# Minibinder swaps against a chemotaxis protein

The target was a chemotaxis protein, or possibly one domain of it.

Target sequence: MAPVIITGESGSGKELAAREIHTSSARSDKPFIAVNCGAIPETLMEAEFFGYRKGAFTGAADDRDGFFQAANGGTLMLDEVADLPLPMQVKLLRAIQERRVRKVGATVEEAVDKKDAFARICITV

Starting minibinder: PKVVDFSADTFDALSKRPKGYREIIPLVIVVIVYVNDDDDDDDDDEEKIRLLEKAKKLVKNVDPEYRPILIDSIDEVLERLRERLRERRR

Co-folded model of the target and the binder:
């Protein structure tokens, strides 16, 4: 299933367009996760995308899934990806390329999915 | 908003846009997602190789600190595709 590119000005309905693609797809009964990359505080970015283990940082009281795990089997929309710091964009590249994520504080990568369960990626440019 | 299925023509059109590296890494991500599509058809491996080589040329405009990382990511996929193509040509 090919990735989808959505173009348009901020606020032009890009999330609605991505949601319509999801609801019309074979994954329509699976999660749709929309992320505005420009709205995530920089200190929380890695934990939000990849999740974290208990004790990964001060205040990590429990294990928590990130956006990739939440979108597993469904669709992950990445809006304003270029607003992420370059190191974070590179980490997204590796996760998407390998279809694997490591939670913050974990020593072993967990496969997010097999090939057919990894989220379909919608990117705005 | 416009919804565009990714293709070699779409990549060519987007690659002609401004050369700031904020726009280059998202394009590389899209290319890698496209090449790793779960379609089982191997007939387009040569097209996928050419697309990755174009993306690698765009990486030359990225901050030198990140350039090797992106090239390594592209080269990993290129090696896999080239090996698969060689095996098909026995």
């Amino acid at each position: 299933m090919a990735p989808v590119i959505i173009t348009g000005e901020s606020g032009s309905g890009k999330e609605l367009a991505a949601r319509e693609i999801h609801t019309s797809s074979a994954r329509s009964d699976k999660p749709f996760i929309a992320v505005n990359c420009g709205a995530i505080p920089e200190t929380l970015m890695e934990a939000e995308f990849f999740g974290y283990r208990k004790g990964a940082f001060t205040g990590a009281a429990d294990d928590r899934d990130g956006f990739f795990q939440a979108a597993n089997g469904g669709t992950l929309m990445l809006d304003e990806v270029a607003d992420l710091p370059l190191p974070m964009q590179v980490k997204l590249l590796r996760a998407i390329q390998e279809r694997r994520v490591r939670k913050v504080g974990a020593t072993v990568e967990e496969a997010v999915d097999k090939k057919d369960a990894f989220a379909r990626i919608c990117i705005t440019v | 908003p416009k919804v565009v299925d990714f293709s070699a023509d779409t990549f060519d059109a987007l690659s002609k846009r401004p050369k700031g590296y904020r726009e280059i890494i998202p394009l590389v991500i899209v290319v890698i997602v496209y090449v790793n599509d779960d379609d089982d058809d191997d007939d387009d491996d040569e097209e996928k190789i050419r697309l990755l080589e174009k993306a690698k040329k765009l990486v030359k405009n990225v901050d030198p600190e990140y350039r090797p990382i992106l090239i390594d990511s592209i080269d990993e996929v290129l090696e896999r595709l080239r090996e698969r193509l060689r095996e098909r040509r026995r």

All structures and binding effects described here were computed, not measured, and remain predictions however plausible they seem.

## Trial 1: L14->E + I32->P

The binder swaps L14->E + I32->P were predicted to impair binding severely. L14 had rested against target I5, and I32 against target L93 and Q97, but the variant could not be placed reliably. Either a charge at a nonpolar contact or a proline within helix 2 could have been responsible.

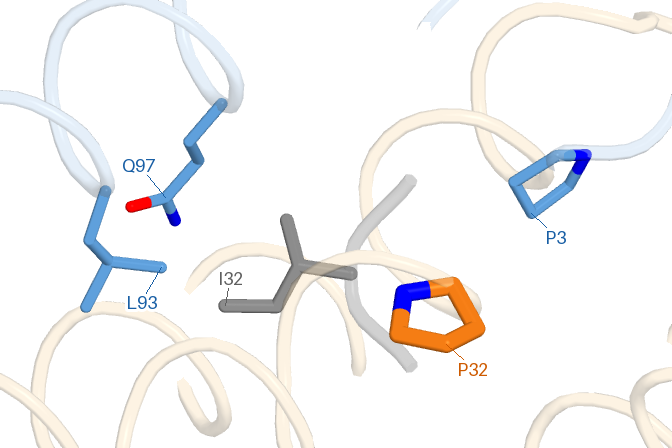
I32->P overlaid on the earlier pose, with the old side chain gray, the new one orange and target P3, L93 and Q97 blue. Each close-up shows one of several predicted models, with close polar atoms joined by dashes; a bond that most other predictions lack is treated as absent in the text.

## Trial 2: V4->P

V4->P was expected to leave affinity about the same and was not kept. Binder V4 had shared a backbone hydrogen bond with target I5, which proline, lacking an amide hydrogen, only grazed. The bond between binder K2 and target T7 also disappeared, perhaps offset by binder I25 reaching target L86.

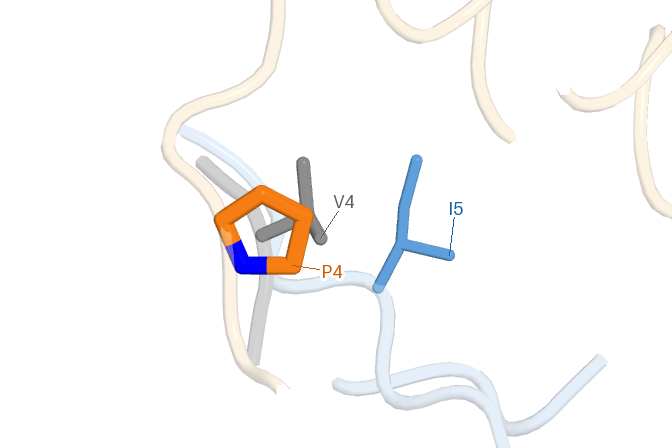
V4->P beside target I5.

## Trial 3: L14->K

A large reduction in affinity was expected from L14->K. With lysine replacing the leucine that had met target I5, no dependable bound arrangement emerged. Both charges tried here appeared in poor variants, suggesting a need for a nonpolar side chain, though only lysine was tested alone.

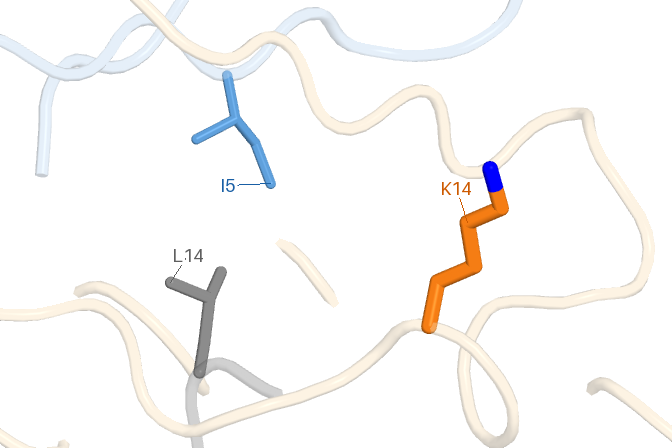
L14->K overlaid on the earlier pose, near target I5.

## Trial 4: P26->A

P26->A was predicted to improve binding and gave the best design so far. In helix 2, proline had touched target A82, while alanine reached both V81 and A82. Binder R22 traded its salt bridge with target D83 for a hydrogen bond to that residue's backbone. Small, helix-friendly alanine may have let the helix settle more comfortably.

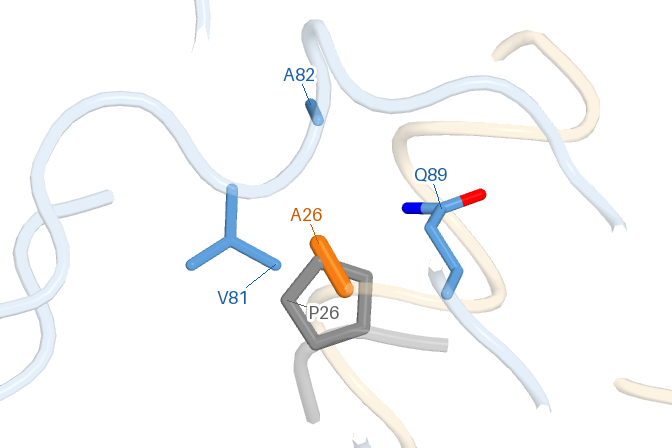
P26->A with target V81, A82 and Q89.

## Trial 5: I25->L + D38->L

Together, I25->L + D38->L were expected to reduce affinity. L25 retained isoleucine's contacts with target L86 and Q89, while loop position 38 lost its faint touch on target K115. Other contacts dropped away, including binder V4 with target I5 and binder R22 with target Q89. Neither swap could be blamed individually.

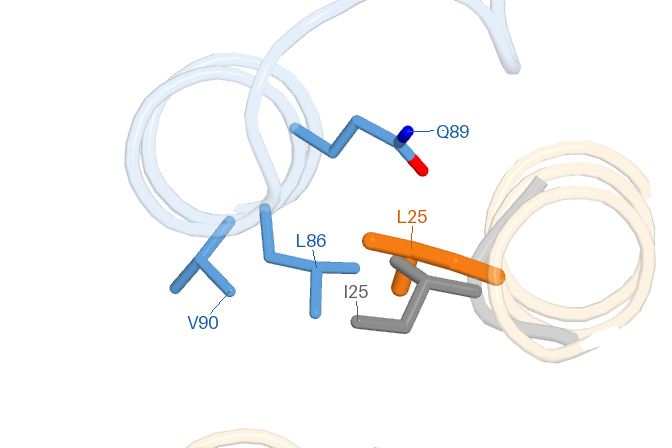
I25->L among target L86, Q89 and V90.

## Trial 6: V30->F

V30->F was predicted to impair binding greatly. Valine in helix 2 had nestled against target I5 and I123, and the variant had no trustworthy placement. Although equally suited to nonpolar surroundings, phenylalanine was probably too bulky for this space.

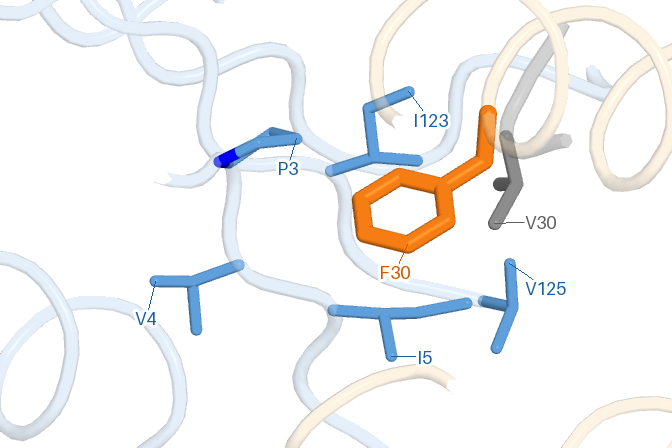
V30->F with target P3, V4, I5, I123 and V125.

## Trial 7: S73->D

With S73->D, affinity was expected to fall sharply. Serine in helix 4 had hydrogen-bonded to target R94 and Q97, whereas the variant could not be positioned with confidence. An acid near arginine might seem attractive, but aspartate's greater size or inability to donate a side-chain hydrogen bond may have outweighed that.

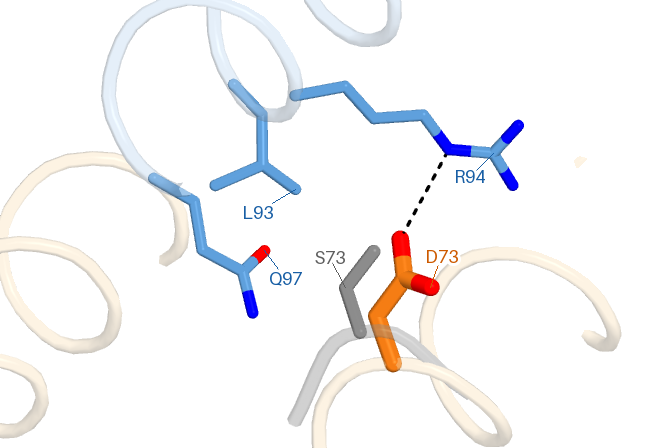
S73->D facing target L93, R94 and Q97.

## Trial 8: E23->G

The swap E23->G was predicted to impair binding. Both residues only brushed target A82, yet distant contacts vanished, including the hydrogen bond from binder S73 to target R94. Flexible glycine may have loosened helix 2; the local contacts offered no explanation.

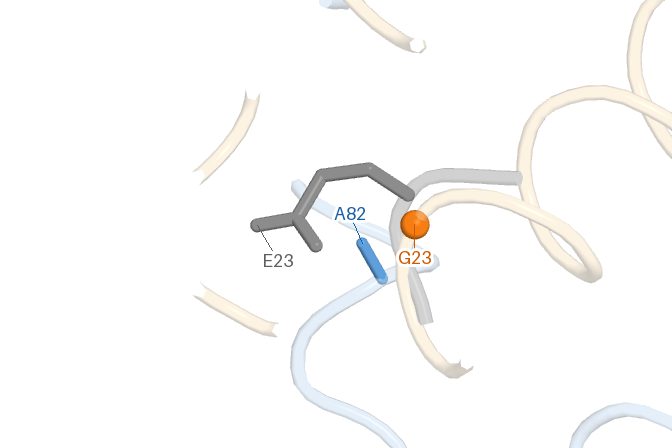
E23->G near target A82.

## Trial 9: D5->P

D5->P was expected to enhance affinity greatly and joined A26 in the best design so far. The loop aspartate had made no stable target contact, and proline only skimmed target I5. Binder D39 gained a salt bridge with target R120, while binder K2 lost its bonds to target T7. Proline may have stiffened the loop favorably, since its own contact hardly explained the gain.

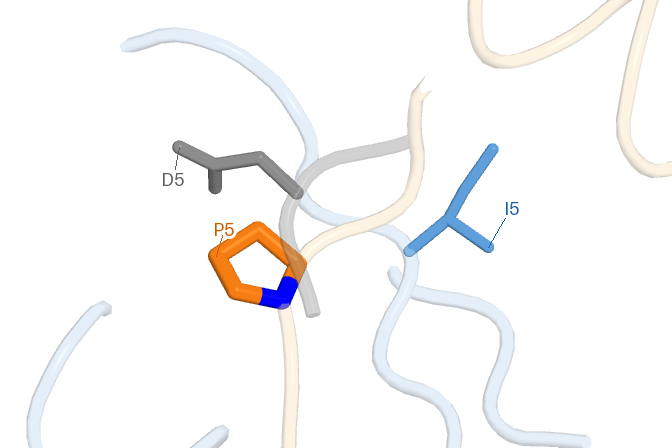
D5->P beside target I5, with the old binder overlaid on the new pose.

## Trial 10: D37->E

Reduced affinity was expected for D37->E. The loop aspartate had leaned on target P3, but glutamate made only glancing contact with target M1, A2 and R120. Binder D39 also lost its salt bridge to target R120. With charge unchanged, the extra length probably disturbed the loop's fit.

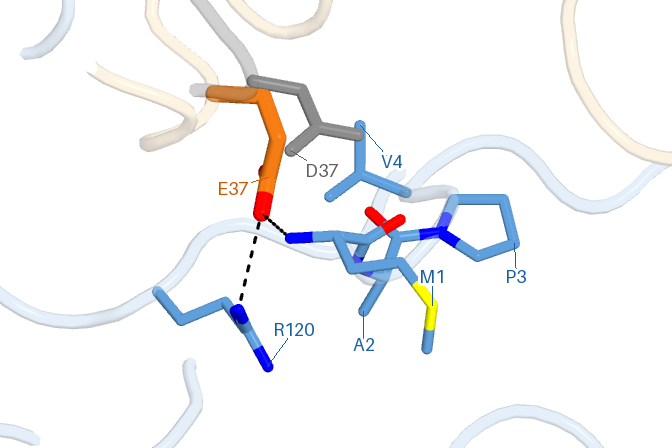
D37->E with target M1, A2, P3, V4 and R120.

## Trial 11: F6->M

F6->M was predicted to leave binding essentially unchanged and was not retained. Methionine preserved the packing against target I5 but lost the backbone hydrogen bond to it. Binder V4 and K2 gained backbone bonds to target I5 and T7, respectively, which may have compensated.

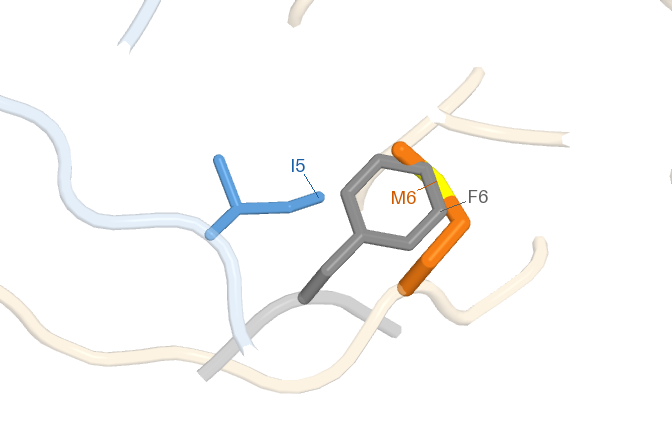
F6->M beside target I5, with the old binder overlaid on the new pose.

## Trial 12: D37->E + D39->P

The pair D37->E + D39->P was predicted to impair binding. Position 37 extended its contact from target P3 to M1 and A2 as well. Position 39 gave up target M1 and the R120 salt bridge, merely grazing R99. Losing that charge pair plausibly hurt, although D37->E had already been unfavorable alone.

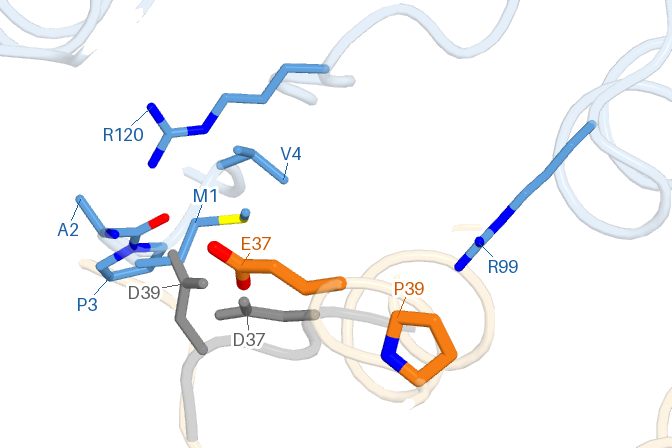
D37->E + D39->P with target M1, A2, P3, V4, R99 and R120.

## Trial 13: Y34->L

Y34->L was expected to reduce affinity substantially. Tyrosine in helix 2 had lain against target I5, whereas leucine met target P3. Despite new contacts elsewhere, binder A26 lost target V81 and binder D39 lost target R120. The aromatic side chain may have helped seat the whole helix.

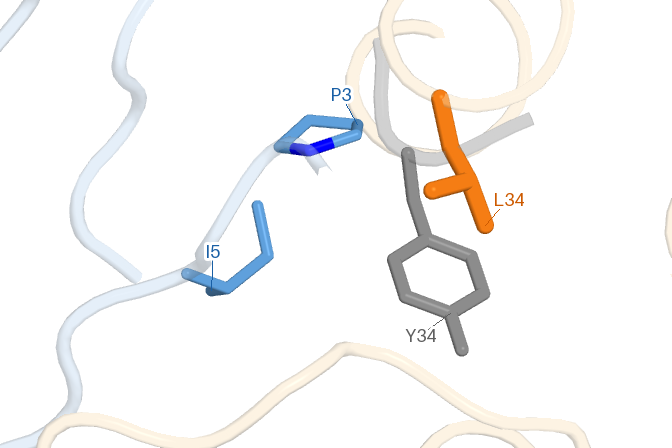
Y34->L near target P3 and I5.

## Trial 14: F6->I + T10->E

Strongly impaired binding was predicted for F6->I + T10->E. Isoleucine still touched target I5 but lacked the backbone bond, and position 10 in helix 1 lost contact with target T7. Binder D39 lost its salt bridge, and binder E76 approached the like-charged target E98. The tolerated F6->M hinted that T10->E mattered, but branched isoleucine could also have been at fault.

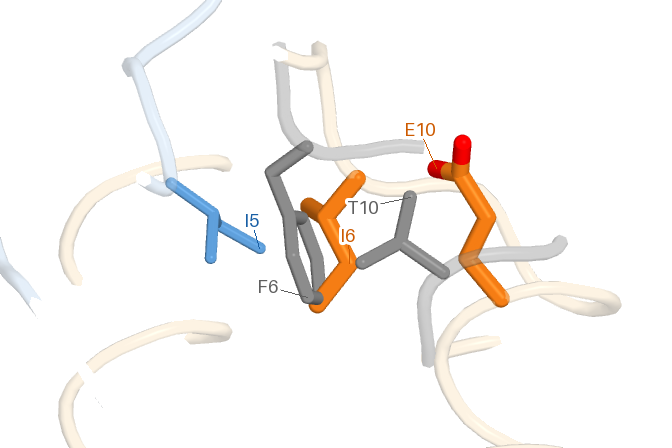
F6->I + T10->E with target I5, the old binder overlaid on the new pose.

## Trial 15: P1->N + N36->L

P1->N + N36->L was expected to enhance affinity, and both swaps entered the best design so far. Position 1 exchanged packing against target S12 for a light touch on E9. In helix 2, N36 had scarcely reached target I96 and Q97, while leucine settled against Q97. That closer fit may have helped, but neither swap was tested alone.

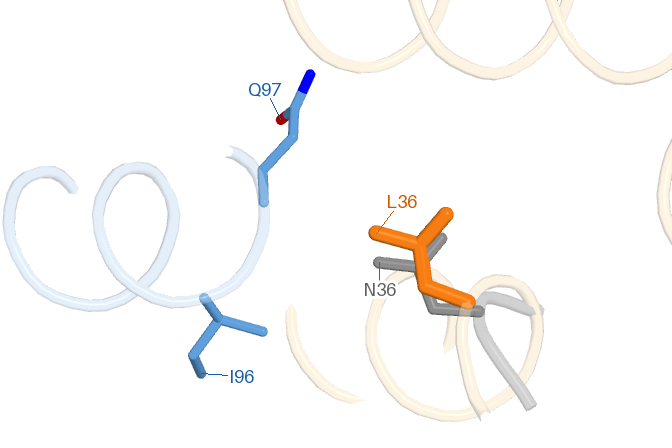
N36->L beside target I96 and Q97.

## Trial 16: V28->M

V28->M was predicted to impair binding. Valine in helix 2 had lightly touched target L93, and methionine held no lasting target contact. Binder D63 and V77 lost target L86 and Q97, respectively, suggesting that the longer side chain shifted the binder's own packing.

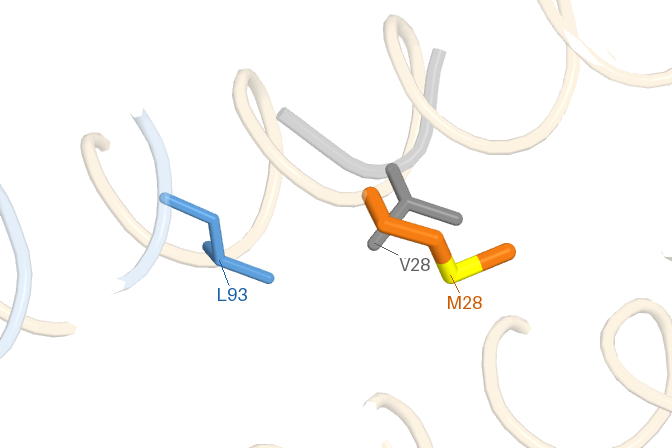
V28->M near target L93.

## P1->N + D5->P + P26->A + N36->L

The best design overall carried these four swaps and was predicted to bind far better than the starting one, with a confidently modelled interface.

Final sequence: NKVVPFSADTFDALSKRPKGYREIIALVIVVIVYVLDDDDDDDDDEEKIRLLEKAKKLVKNVDPEYRPILIDSIDEVLERLRERLRERRR

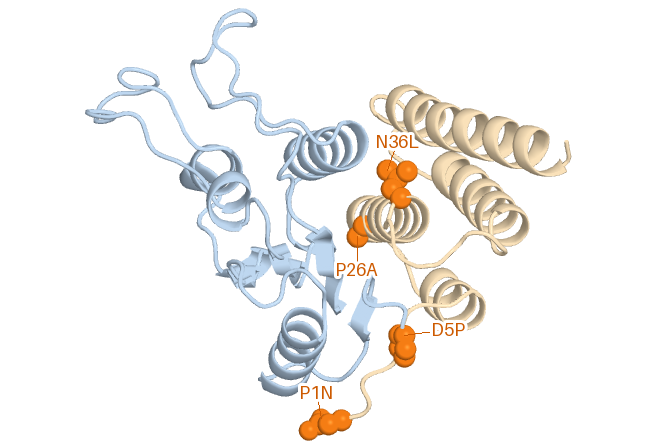
The whole final complex, with the target pale blue, the binder pale orange and side chains differing from the start as orange spheres.

## What the target wanted from a binder

The predictions favored a largely nonpolar face on helix 2: small A26 against target V81 and A82, compact V30 against target I123, and aromatic Y34. Binder I29, I32 and V33 covered the patch around target L93, I96 and I121, while binder Y21 and Y66 met target L86. Around this core, the predictions favored nonpolar L14, proline at position 5, small polar S73 bonding to target Q97, and aspartates at 37 and 39 pairing with target R120. Binder N1 and L36 were supported only as a pair.

The predictions argued against lysine at binder position 14, glycine at 23, larger side chains at 28 and 30, leucine at 34, a longer acid at 37 and aspartate at 73. Proline's value depended on location: it was favored in the opening loop at 5, neutral at 4, and better replaced by alanine within helix 2 at 26.